Biochemist: The binder covers a patch of strands and adjoining loops on a DUF3237 domain-containing protein from Pseudomonadota.

The target sequence is MTYGPDIARIAERFPPAYPQFETALEVLAEVGTTIEVGASPVGHRRIVPITGGWFRGPGLAGIVMPGGADRQLVRADGIRELDAIYELLADDGTVLMVHNRVLIDTTNPPEGEDRYARSVVTVAAPEGPHDWLNRRVLVGTLNSLRPAQPYVFLRFSILS

The starting minibinder is GESASERRLRKILKDSLTEEEIEQVIKKFREFKKAKRNGDSSSEILKALAKALKLARKLFEDKGAPEEVAYAALRVIMRALADDDDDDDDDDD

Structural biologist: The binder's third helix lies against target I63, L89 and D91, and its fourth reaches target W54 and E30. All structures and outcomes here come from computation, not experiment.

Biochemist: Does the binder bind better with R57L+Y71A+R75Y?

Structural biologist: No, it is predicted to bind worse. Binder R57 and R75 lose the charges that pair with target D91 and E30, and alanine removes the ring resting on target W54. The variant has no reliable pose, and any of these changes could be responsible.

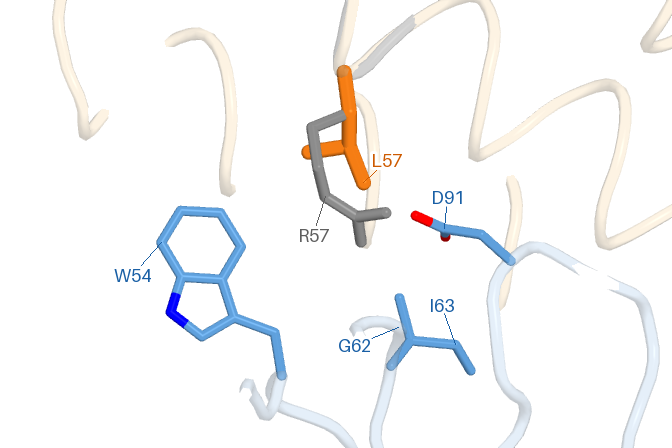
R57L overlaid on the earlier pose near target W54, G62, I63 and D91, with the old side chain gray, the new one orange and target residues blue. Each close-up shows one of several predicted models, with close polar atoms joined by dashes; only those that persist from model to model count as bonds in the text.

Biochemist: Is L46A favourable or unfavourable?

Structural biologist: Unfavourable, by prediction. Binder L46, in the third helix, sits against target L89, and with alanine the binder no longer settles convincingly. I infer that a methyl group is too short to maintain this hydrophobic contact.

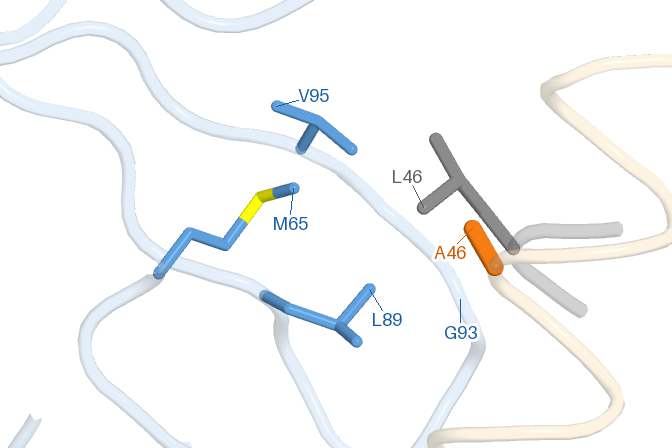
L46A with target M65, L89, G93 and V95.

Biochemist: Is E44A likely to strengthen binding?

Structural biologist: No, it is probably neutral in the model. Neither side chain at this third-helix position keeps in touch with the target, so we stay with the starting design.

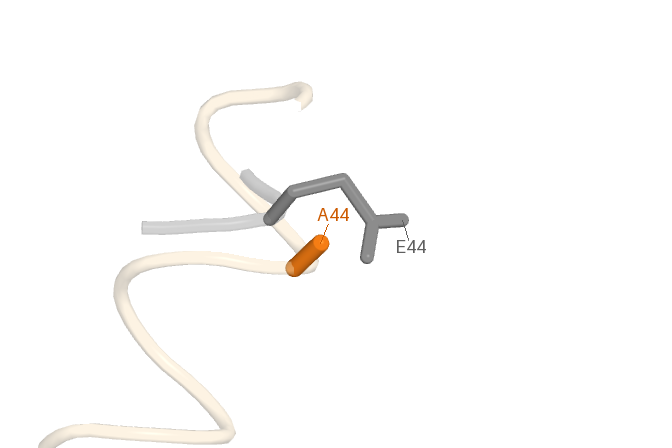
E44A, with no target residue close enough to draw.

Biochemist: Does L81Y weaken or strengthen the association?

Structural biologist: It is predicted to do neither. Binder L81, in the fourth helix, only grazes target M65. The larger tyrosine rests against it, but brings no clear benefit and is not kept.

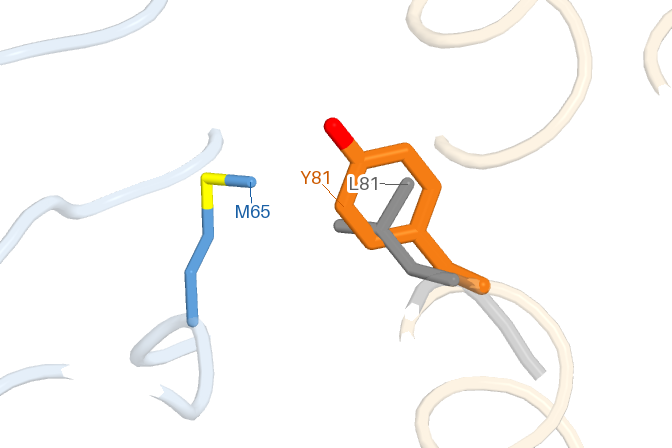
L81Y beside target M65.

Biochemist: Is binding impaired by A50P+L53E+Y71F?

Structural biologist: Yes, predicted binding is impaired, and the pose becomes uncertain. Proline may distort the third helix where binder A50 meets target D91. Glutamate puts a charge where leucine covers target I63, while phenylalanine keeps the ring beside target W54 but drops its hydroxyl. Their effects cannot be separated.

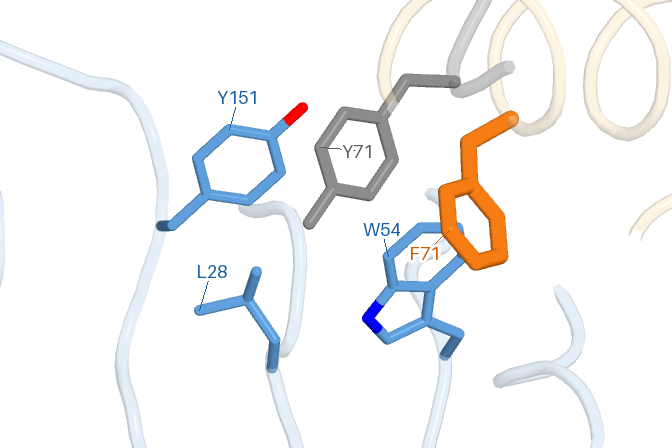
Y71F overlaid on the earlier pose near target L28, W54 and Y151.

Biochemist: If E67I were made, would binding suffer?

Structural biologist: No, it is expected to improve. Glutamate at this fourth-helix position has no lasting contact, whereas isoleucine nestles against target L28 and Y151, probably burying their nonpolar surface. Binder L74 also gains target I63, while R57 stops leaning on target G62. This becomes the working design.

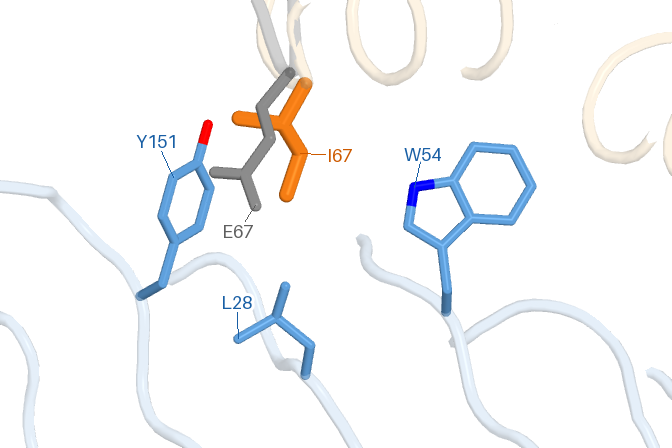
E67I with target L28, W54 and Y151, the old binder overlaid on the new pose.

Biochemist: Does it bind better with I67L+Y71M?

Structural biologist: Yes, far better in the prediction, and both changes carry forward. Leucine keeps target L28 and Y151. Methionine gives up tyrosine's hydrogen bond to the target L28 backbone, but lies against L28, G53, W54 and Y151. A flexible nonpolar chain may fit there better than a rigid ring, though this step alone cannot assign the credit.

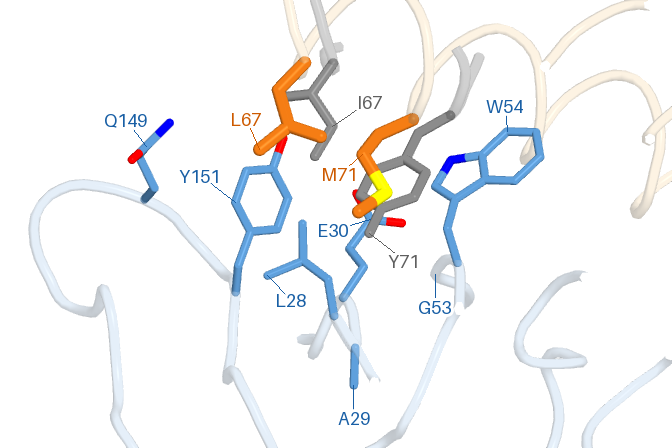
Y71M and I67L with target L28, E30, G53, W54 and Y151.

Biochemist: Is L53Y+L67M favourable or unfavourable?

Structural biologist: Strongly unfavourable, as modelled. Binder Y53 retains target I63, reaches G62, L89 and D91, and hydrogen-bonds to D91 and nearby backbone. M67 keeps leucine's partners. Meanwhile, binder A50 loses target L89, and L74 loses target G52. Tyrosine's bulk might displace the helices, but the contacts do not settle which change is costly.

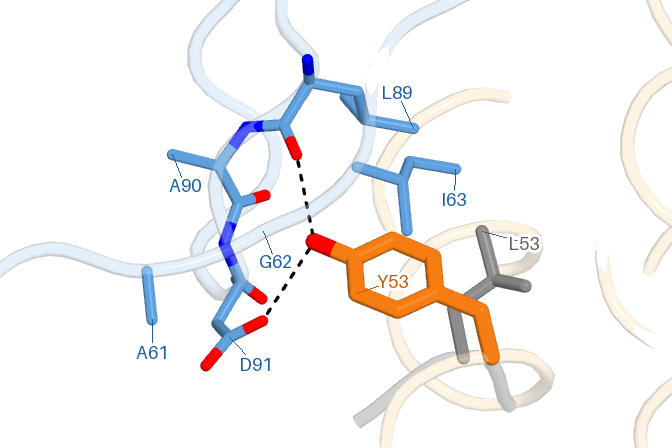
L53Y with target G62, I63, L89, A90 and D91.

Biochemist: Is L46K+K47R+L81E likely to strengthen binding?

Structural biologist: No, the prediction is much weaker binding, with no dependable pose. Charges replace binder L46, against target L89, and L81, near target M65. K47R keeps the charge at a position that only brushes target D92 and G93. Given L46A, I suspect the loss of L46, but it is not isolated here.

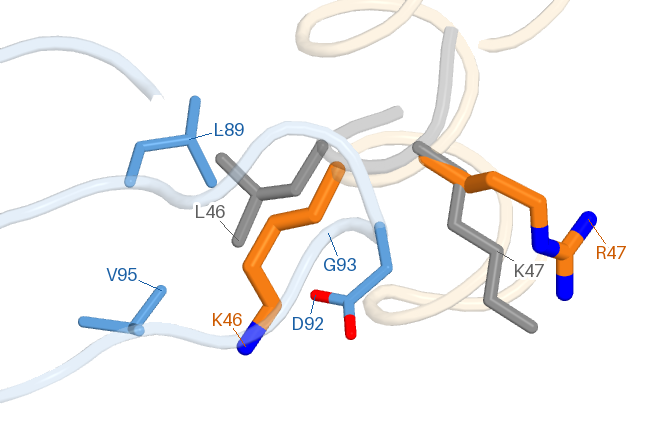
L46K and K47R with target L89, D92, G93 and V95.

Biochemist: Does L67I weaken or strengthen the association?

Structural biologist: It strengthens the predicted association, so isoleucine returns to the working design. Both residues touch target L28 and Y151, so the contacts do not explain the preference. The design now differs from the E67I variant only by Y71M, which points to methionine as the source of the earlier large gain.

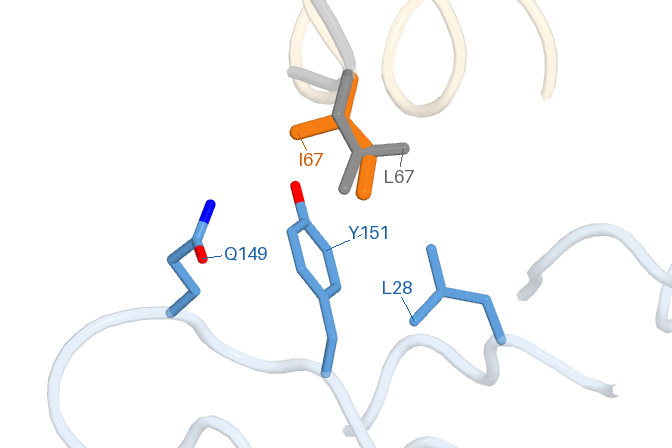
L67I with target L28, Q149 and Y151.

Biochemist: Is binding impaired by A82Q?

Structural biologist: No, predicted binding is preserved. Neither alanine nor glutamine at this fourth-helix position makes a persistent target contact, and the working design keeps alanine.

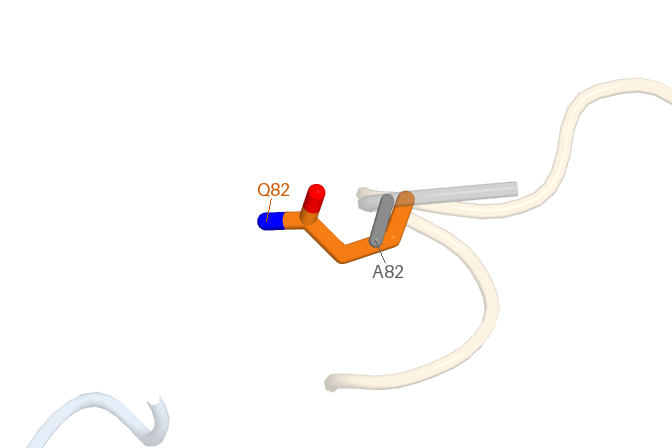
A82Q, with no target residue near enough to show.

Biochemist: If L53A+F60M+A70S were made, would binding suffer?

Structural biologist: No, the model has it improving, and all three are kept. Binder position 53 trades target I63 for W54, while binder L49 picks up I63. Position 60 loses its contact with target W54, and serine at 70 retains it. Binder M71, L74 and M78 lose target E30, G52 and M65, respectively. Smaller side chains in the third helix may let it reseat, though no single change can be credited.

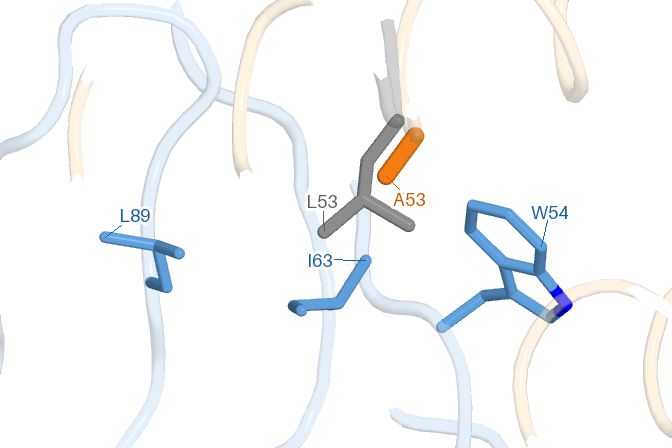
L53A with target W54, I63 and L89.

Biochemist: Does it bind better with A50D+E68I+M78H?

Structural biologist: No, far worse by prediction, and the binder cannot be placed with confidence. Aspartate replaces an alanine against target L89 and D91, inviting repulsion from D91. Isoleucine cannot form binder E68's hydrogen bond to target Q149. Histidine brings a polar ring to where methionine covers target I63 and P66. Each is a plausible cause.

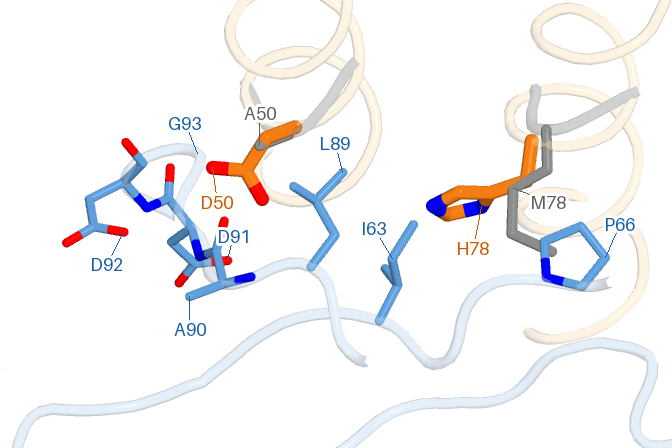
M78H and A50D overlaid on the earlier pose near target I63, P66, L89 and D91.

Biochemist: Is K54Q favourable or unfavourable?

Structural biologist: It is computed to be strongly unfavourable. Both side chains at this third-helix position lie against target D91, although binder L49 loses target I63. Lysine's positive charge may matter beside the aspartate even without a modelled salt bridge.

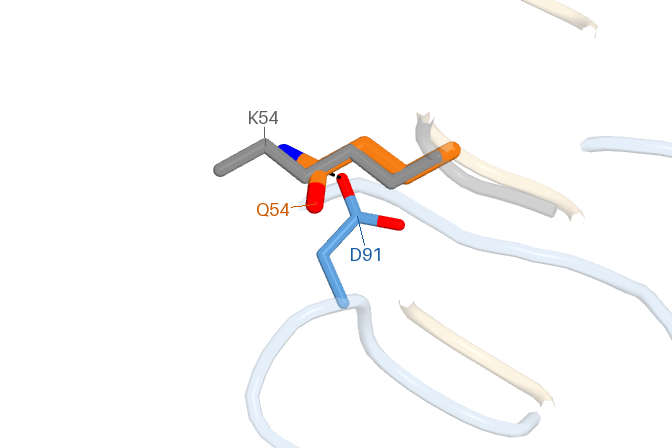
K54Q beside target D91.

Biochemist: Is M78L+L81Y+A82Q likely to strengthen binding?

Structural biologist: Yes, the predictions say so, and all three join the working design. Binder L78 keeps target P66 but releases I63, Y81 rests on target M65, and Q82 now reaches target P66. Binder L49 also gains target M65, and A53 gains I63. L81Y and A82Q each looked neutral in earlier designs, so the benefit may come from M78L or from the combination fitting this loop.

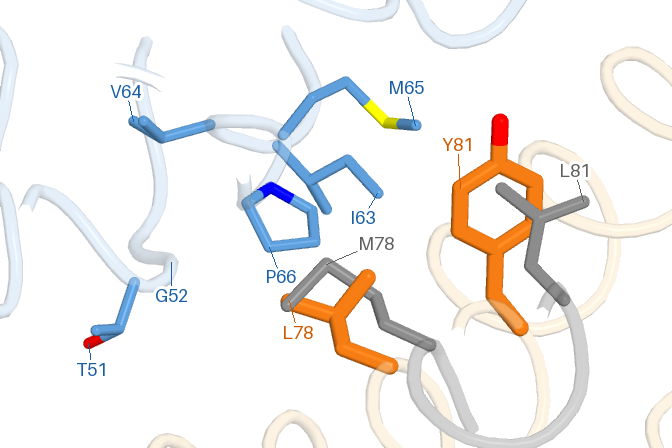
M78L and L81Y with target I63, V64, M65 and P66.

Biochemist: Does L74Q+R75F weaken or strengthen the association?

Structural biologist: It greatly weakens the predicted association, leaving no trustworthy pose. Glutamine puts a polar group where binder L74 covers target G53, W54 and I63, and phenylalanine removes binder R75's salt bridge to target E30. Either loss could matter.

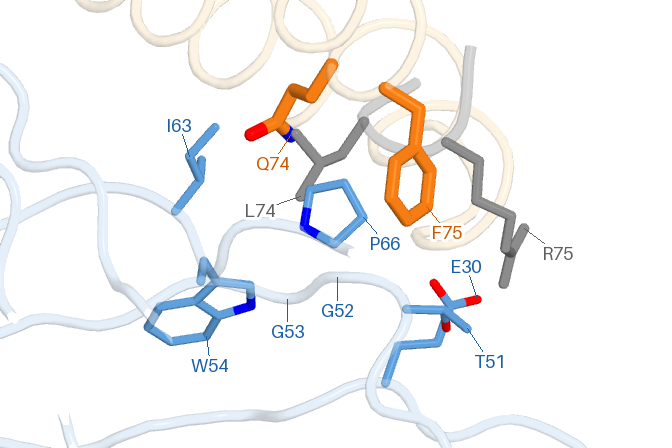
L74Q and R75F with target E30, G53, W54 and I63.

Biochemist: Which design is best overall?

Structural biologist: The one carrying L53A+F60M+E67I+A70S+Y71M+M78L+L81Y+A82Q. It is predicted to bind far better than the start, with a confidently modelled interface.

Its sequence is GESASERRLRKILKDSLTEEEIEQVIKKFREFKKAKRNGDSSSEILKALAKAAKLARKLMEDKGAPIEVSMAALRVILRAYQDDDDDDDDDDD

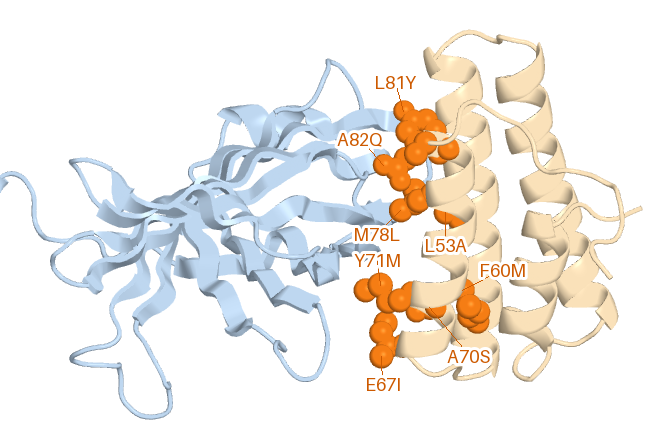
The final complex, with the target pale blue, the binder pale orange and side chains that differ from the start as orange spheres.

Biochemist: What does this target want from a binder?

Structural biologist: The predictions favour nonpolar side chains over its hydrophobic patches, with positive charges beside its acidic residues. The clearest support is for binder L46 on target L89, I67 on target L28, M71 against target L28, G53, W54 and Y151, and K54 beside target D91.

Evidence from combined changes also favours binder L74 over target W54 and I63, small residues at 50 and 53, and L78, Y81 and Q82 along the target's M65 and P66 loop. The best design keeps binder L49 across target I63, M65 and L89, the R57 and R75 salt bridges to target D91 and E30, and E68's hydrogen bond to target Q149.

The predictions argue against shortening binder L46 or neutralising K54 and, less directly, against proline or aspartate at 50, bulk at 53, and polar groups on the hydrophobic patches. Extra contacts or hydrogen bonds alone do not guarantee better predicted binding.